# Nanobody design against an HdeA/HdeB family protein

Target, an HdeA/HdeB family protein from Alphaproteobacteria: MKLVIAICCTTMLVTCQEAAAATPALSAVDFSTMSCEQFWQRTPASDRGPFLFWLSGYFGHKKSSPVLDPASFTEKTKALADYCAKQPGDNVLSAAEKAFSD

Starting nanobody (VHH): QVQLVESGGGLVQAGGSLRLSCAASGFTFSLDAMAWFRRAPGKEREFVAAIDLDDGITFYTDSVKGRFTISRDHAKNTVSLQMNSLRPEDTAVYYCAASVFKGFPRYEDFYAYWGQGTRVTVSA

Predicted complex (target, then binder):
């Protein structure tokens, strides 16, 4: 049974907000199960920054360097983007390892 | 292959107008922002204007505010720079740039893709 929106939707998660589904909880992101195409097509351009910085830090940990060089970071993200455009079915984590391990 | 191509440069007298265009082609993913940078003879390249392709928010360097307008065209991944009330100090090679993530729009180091540039000459 569906209830049409009522103004009381602002107070609680009650049936009155079924006209607008509740916002789902943000799920964990596992890059190891994601293809290049899924990463670049599924992630809005405005949200790519956090994921790219995370991946850069994830692989940069092996070098124990706390340095963020914007030019180097951008060059590596370009390398990842260019690779993924040519290999859309490849795993994005493997592709990022190649791009950010230098 | 991916590329940015500028057009619309040329010679104009002070007080005149020019409209630059930049077309992005060969991309299989959305771009985050597009921007214009310029390089005057003997100077370092400097930020001019940027637009976020998702929300349309714009940024300008102070010397061009009120004279230049950056806009998105409905042609995919195309931006324009309307330059009015041009001055001799606006003489430069103008470069189009594009980003793939939200960074700091005024910093050239966050733009992954660059055009070859289009020359603008403003005569007195």
């Amino acid at each position: 049974m569906k209830l049409v929106i009522a103004i009381c939707c602002t107070t609680m998660l009650v049936t009155c907000q079924e006209a607008a589904a509740a916002t789902p909880a943000l799920s964990a992101v596992d890059f190891s199960t994601m293809s290049c195409e899924q990463f670049w097509q599924r992630t809005p351009a405005s949200d790519r920054g956090p994921f790219l910085f995370w991946l850069s830090g994830y692989f940069g940990h092996k070098k124990s360097s706390p340095v963020l060089d914007p030019a180097s970071f951008t060059e590596k993200t370009k390398a990842l983007a260019d690779y993924c455009a040519k290999q859309p079915g490849d795993n994005v984590l493997s592709a990022a390892e190649k791009a950010f391990s230098d | 292959q991916v590329q940015l191509v500028e057009s619309g440069g040329g010679l104009v007298q002070a007080g005149g107008s020019l409209r630059l265009s930049c077309a992005a082609s060969g991309f299989t993913f959305s771009l985050d922002a597009m921007a214009w940078f310029r390089r005057a003879p003997g100077k370092e390249r400097e930020f001019v204007a940027a637009i976020d392709l998702d929300d349309g928010i714009t940024f300008y360097t102070d010397s061009v505010k009120g004279r230049f307008t950056i806009s998105r065209d409905h042609a995919k991944n195309t931006v324009s720079l309307q330059m009015n009330s041009l001055r001799p100090e606006d003489t430069a090679v103008y470069y189009c740039a594009a980003s793939v993530f939200k960074g700091f729009p005024r910093y050239e180091d966050f733009y992954a893709y660059w055009g070859q540039g289009t020359r603008v000459t403003v005569s007195a």

The site was helical and largely nonpolar. The binder's CDR3 covered target Trp40, Phe53, Pro70 and Phe73 and reached Lys78 and Asp82, while its CDR1 met target Trp40 and Ala81. Numbering is sequential along each chain, not by an antibody scheme. All structures and outcomes here were computed, not measured.

## 1. Mutant p.Phe29Gly, p.Lys102Gly, p.Gly103Phe

This mutant scored below the starting design. In CDR1, Phe29 had rested against target Trp40 and Ala81, whereas glycine only grazed Trp40. In CDR3, position 102 lost target Ser46, while Phe103 gained target Phe53. The losses may have outweighed that gain, but no edit was isolated.

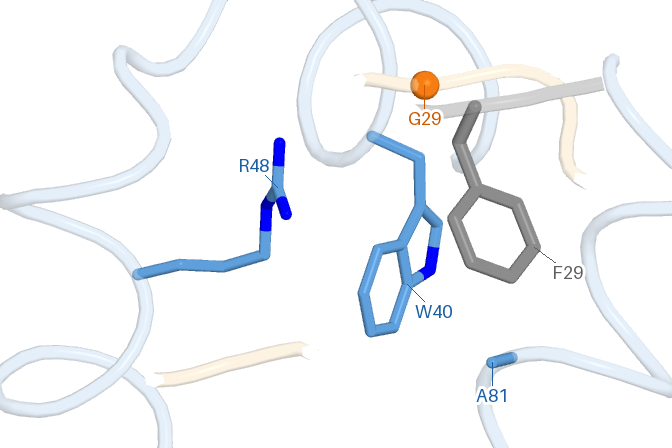
The p.Phe29Gly edit near target Trp40, Arg48 and Ala81, with old side chains gray, new ones orange and target residues blue. Each close-up shows one of several predicted models, with close polar atoms joined by dashes; only those that persist from model to model count as bonds in the text.

## 2. Mutant p.Phe101Ile, p.Gly103Phe, p.Tyr107Asn

Together these CDR3 edits improved predicted binding and were carried forward. Ile101 kept target Gly49 and Phe53 but gave up Leu52 and Phe73. Phe103 spread over target Ser46, Gly49 and Pro50, while binder Lys102 left Ser46. Position 107 made no lasting contact either way. Such small target residues plausibly leave room for an aromatic ring, though the credit belongs to the whole set.

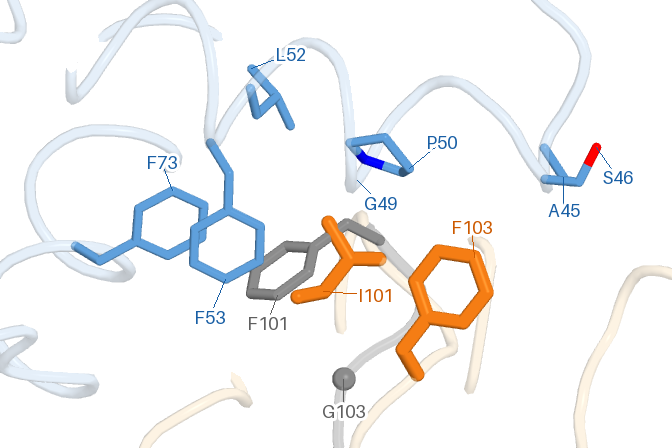
The p.Phe101Ile and p.Gly103Phe edits near target Ser46, Gly49, Pro50 and Phe53.

## 3. Mutant p.Phe27Ser, p.Asp54Lys, p.Phe110Trp, p.Tyr111Glu

The mutant came out far behind the best design so far in the prediction and could not be placed reliably. Beforehand, binder Phe110 had nestled among target Phe53, Pro70 and Phe73, and Asp54 in CDR2 had met target Ala45. Binder Tyr111 had only brushed target Thr74, and Phe27 had no consistent partner. The cause remained unresolved.

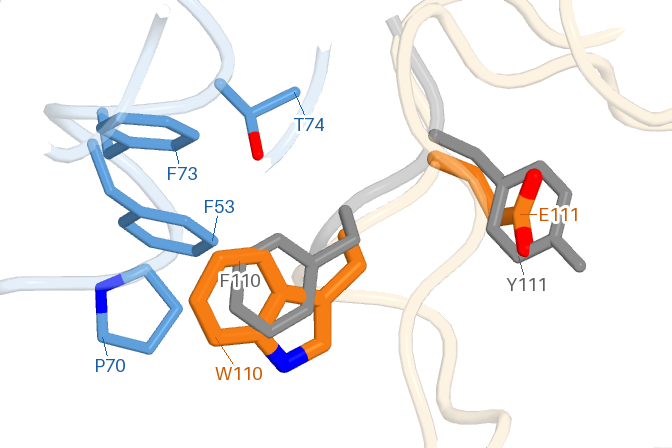
The p.Phe110Trp and p.Tyr111Glu edits near target Phe53, Pro70, Phe73 and Thr74.

## 4. Mutant p.Phe27Ser, p.Asp32Lys, p.Asp54Glu, p.Phe104Leu

Predicted binding was greatly reduced, again without a trustworthy pose. Binder Asp32 had formed a salt bridge with target Arg48, and binder Phe104 had leaned on target Phe53. Lysine facing arginine could be repulsive, but the other edits may also have contributed.

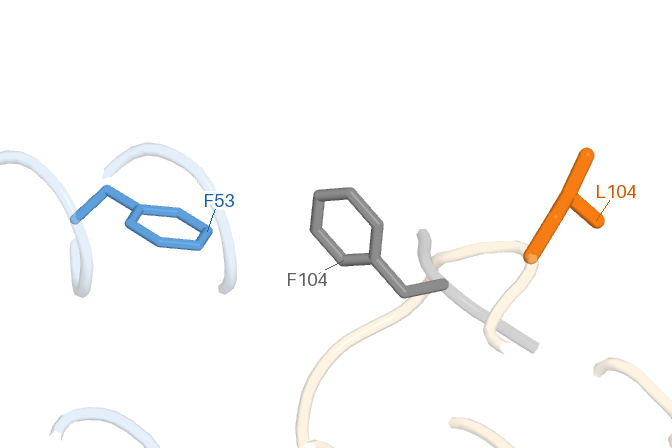
The p.Phe104Leu edit beside target Phe53, laid onto the earlier design's pose.

## 5. Mutant p.Val100Leu

This edit was computed to be favorable and was kept. Valine in CDR3 had reached only target Trp40, while leucine also reached Thr77, suggesting that the longer nonpolar side chain filled the space better. Elsewhere, binder Thr28 gained target Ala85, and binder Tyr113 lost its hydrogen bond to target Asp82.

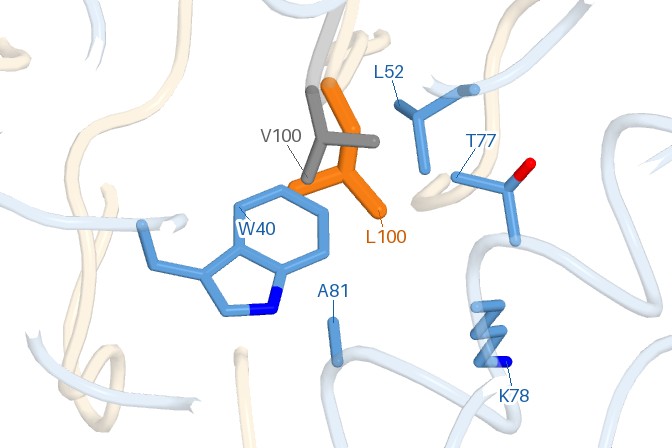
The p.Val100Leu edit near target Trp40 and Thr77.

## 6. Mutant p.Phe29Ala

Alanine here reduced predicted binding. The phenyl ring had spanned target Trp40, Gln41, Cys84 and Ala85, and the methyl group retained only Trp40. In this background, apparently nothing made up for the lost packing.

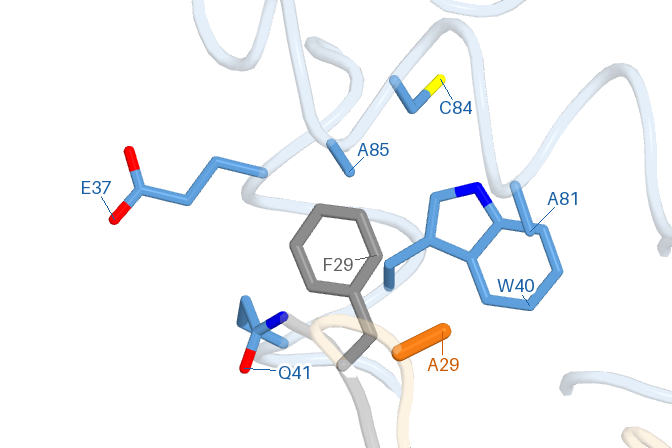
The p.Phe29Ala edit near target Trp40, Gln41, Cys84 and Ala85.

## 7. Mutant p.Asp109Ile

This CDR3 edit was expected to hurt. Isoleucine preserved both the packing against target Pro70 and Ala71 and the backbone hydrogen bond to Thr74, and binder Tyr113 regained its bond to target Asp82. The contacts did not explain the decline.

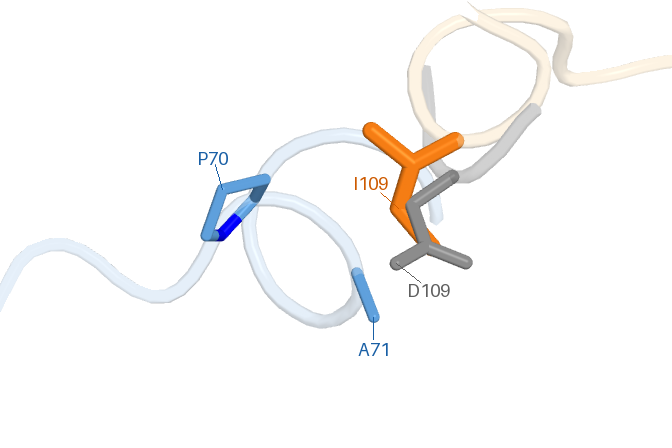
The p.Asp109Ile edit beside target Pro70 and Ala71.

## 8. Mutant p.Glu108Lys

Predicted binding was essentially unchanged, and the edit was not kept. Neither residue at this CDR3 position engaged the target consistently, which probably explains why reversing the charge mattered little.

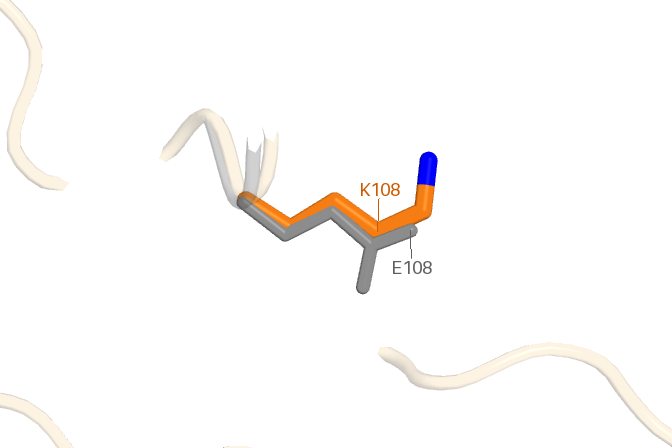
The p.Glu108Lys edit, with no target residue near enough to draw.

## 9. Mutant p.Phe29Ser, p.Leu100Pro, p.Lys102Phe, p.Asn107Tyr

This combination scored far below the best design so far, and the pose shifted. Ser29 traded the ring's packing for a backbone hydrogen bond to target Arg48. Pro100 still met target Trp40 and Thr77, position 102 lost target Ala45, and position 107 stayed unengaged. Binder Phe27 moved onto target Trp40, Ala81 and Ala85, but the binder's Asp32 salt bridge and Thr28 contact disappeared. Proline may have distorted CDR3, although it was not tested alone.

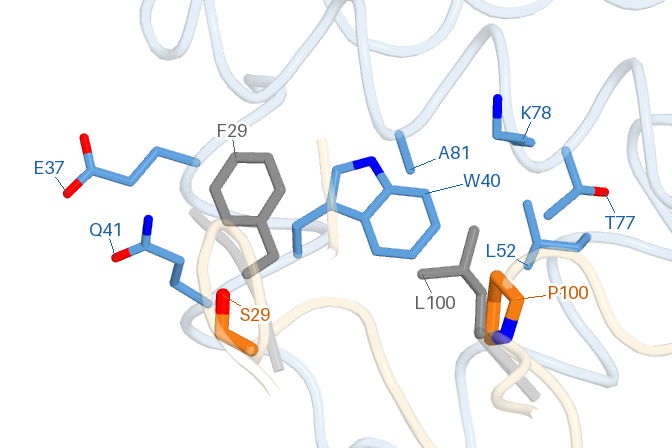
The p.Phe29Ser and p.Leu100Pro edits near target Trp40, Gln41 and Thr77.

## 10. Mutant p.Lys102Ser

Serine was computed to be unfavorable. Lysine had lain against target Ala45, which the shorter side chain did not reach. Binder Phe103 also lost target Ser46, although Ile101 gained target Phe73. Thinner coverage of this edge may have been costly in this setting.

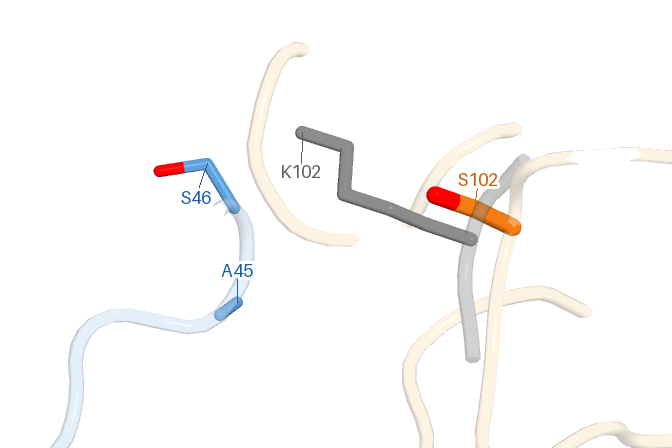
The p.Lys102Ser edit beside target Ala45 and Ser46.

## 11. Mutant p.Tyr113Asn

This mutant came out behind in the prediction. The CDR3 tyrosine had rested on target Lys78, which asparagine only skimmed, and binder Asp109 lost target Ala71. A broad ring probably suits lysine's long hydrocarbon stem better than a short amide does.

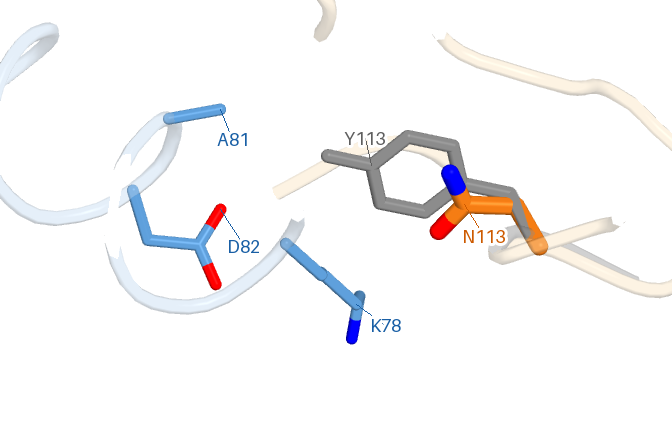
The p.Tyr113Asn edit near target Lys78, Ala81 and Asp82.

## 12. Mutant p.Asp32Tyr

The edit sharply reduced predicted binding. Tyrosine exchanged the salt bridge with target Arg48 for contact with Ala45. Nearby, binder Phe29 left target Gln41 and Cys84 and gained Ala81, and binder Thr28 lost target Ala85. New hydrogen bonds from binder Leu100 and Tyr113 did not compensate. Adding bulk while removing the charge pair may have unsettled CDR1.

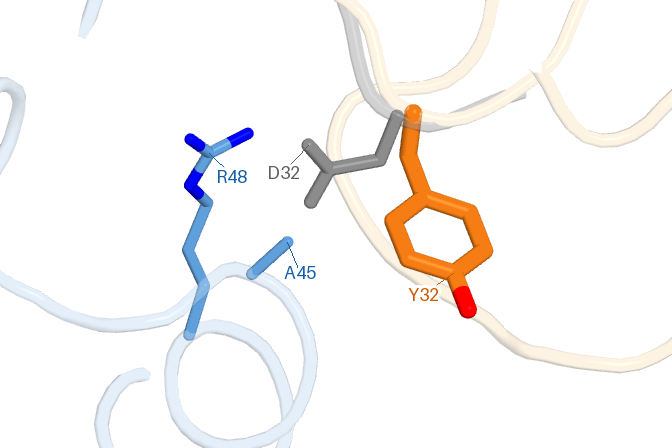
The p.Asp32Tyr edit beside target Ala45 and Arg48.

## 13. Mutant p.Phe29Tyr, p.Asn107Tyr, p.Asp109Phe, p.Phe110Met

These edits were computed to be strongly unfavorable, and no dependable pose emerged. Binder Phe29 had covered the patch around target Trp40, while Asp109 and Phe110 had covered that around target Pro70. Disturbing both may have been too much, but no single edit could be blamed.

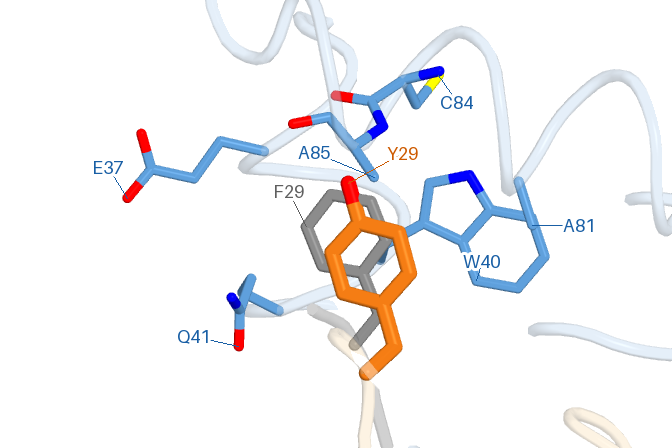
The p.Phe29Tyr edit near target Trp40, Gln41, Cys84 and Ala85.

## 14. Mutant p.Phe29Pro, p.Asp32Ala, p.Phe110Trp

The mutant scored below the best design so far. Pro29 retained only target Trp40, Ala32 gave up the salt bridge, and Trp110 kept target Phe53, Pro70 and Phe73. Binder Ser30 and Leu100 gained backbone hydrogen bonds to target Arg48, but binder Phe103 slipped off target Ser46 and Pro50. The cost may have been spread across these loops.

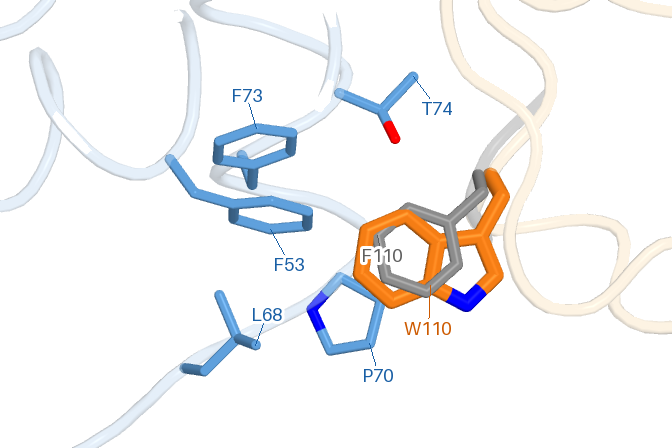
The p.Phe110Trp edit near target Phe53, Pro70 and Phe73.

## 15. Mutant p.Thr28Ile, p.Phe29Ala, p.Asp32Ala, p.Lys102Ser

This set came out ahead in the prediction, and all four edits were carried forward. Ile28 and Ser102 lost their predecessors' contacts with target Ala85 and Ala45, and Ala32 lost the salt bridge. Ala29 gave up the ring's packing but formed a backbone hydrogen bond to target Arg48. Framework Gln1 settled against target Asp82 and Ala85, with a backbone hydrogen bond to Asp82.

Both p.Phe29Ala and p.Lys102Ser had been unfavorable alone, so the single edits were a poor guide to the combination. Smaller residues at 29 and 32 may have let CDR1 and the N-terminus reseat, though no edit's share was isolated.

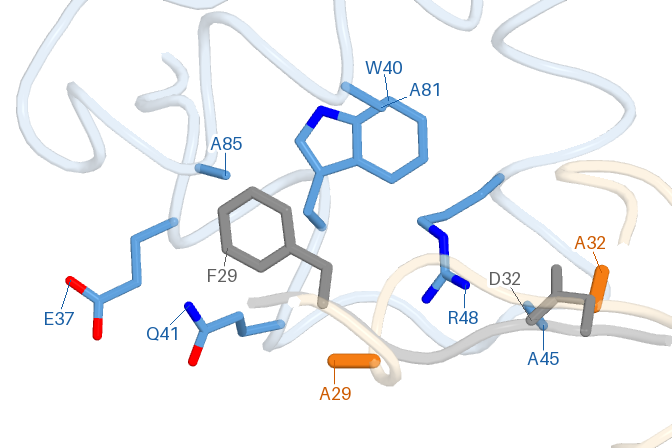
The p.Phe29Ala and p.Asp32Ala edits near target Trp40, Ala45 and Arg48.

## 16. Mutant p.Ser30Thr, p.Asp54Asn, p.Phe103Leu, p.Ala112Leu

These edits were expected to hurt considerably and were not kept. Thr30 preserved contacts with target Trp40 and Arg48, and position 54 remained marginal. Leu103 lost target Gly49, which binder Ile101 picked up, while Leu112 added target Thr74 to Lys78. Binder Gln1 lost its hold on target Asp82 and Ala85, an indirect change that may have contributed.

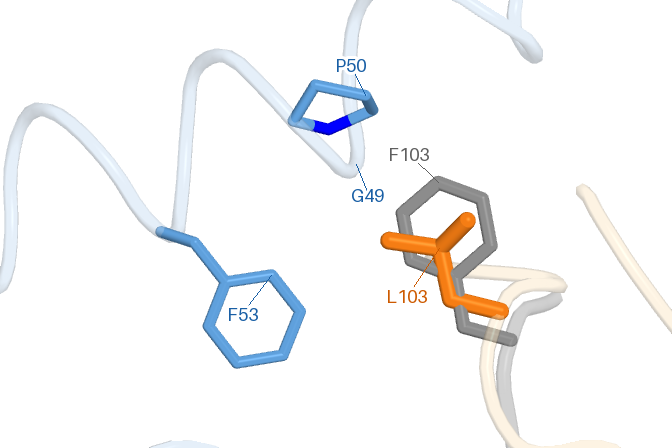
The p.Phe103Leu edit near target Gly49, Pro50 and Phe53.

## The resulting design

Mutant 15 was the best overall, far ahead of the start in predicted binding. It carried p.Thr28Ile, p.Phe29Ala, p.Asp32Ala, p.Val100Leu, p.Phe101Ile, p.Lys102Ser, p.Gly103Phe and p.Tyr107Asn, and its interface was modelled with confidence.

Final sequence: QVQLVESGGGLVQAGGSLRLSCAASGFIASLAAMAWFRRAPGKEREFVAAIDLDDGITFYTDSVKGRFTISRDHAKNTVSLQMNSLRPEDTAVYYCAASLISFFPRNEDFYAYWGQGTRVTVSA

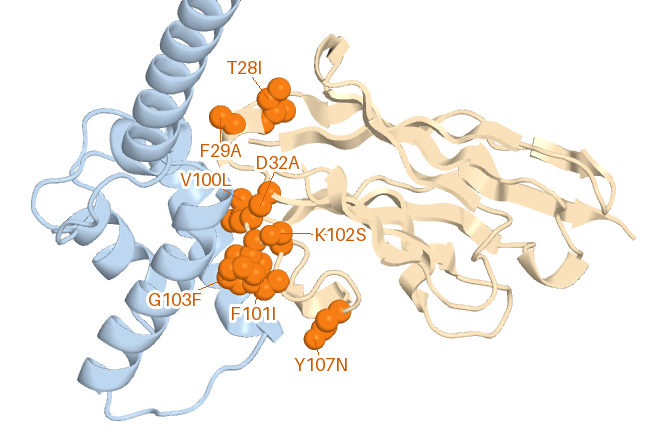
The final complex, with the target pale blue, the binder pale orange and side chains that differ from the start as orange spheres.

## What this target wants

The predictions favored a hydrophobic CDR3. Binder Ile101, Phe103, Phe104 and Phe110 surrounded target Phe53, with Phe103 also covering target Gly49 and Pro50. Leucine was preferred to valine at binder position 100, against target Trp40 and Thr77. Aspartate was preferred to isoleucine at 109, and tyrosine to asparagine at 113, beside target Lys78 and Asp82. Binder position 108 tolerated either charge.

CDR1 had two favored arrangements. One used aromatic Phe29 on target Trp40 and acidic Asp32 on target Arg48. The higher-scoring one had alanine at both positions: binder Phe27 covered Trp40, binder Ala29 and Ser30 held Arg48 through backbone hydrogen bonds, and binder Gln1 met target Asp82.

The predictions argued against shrinking binder Phe29 or Lys102 in isolation, placing a bulky ring at 32, and combining edits that dislodge Gln1. They favored keeping target Trp40 and Phe53 covered while giving Arg48 a polar partner.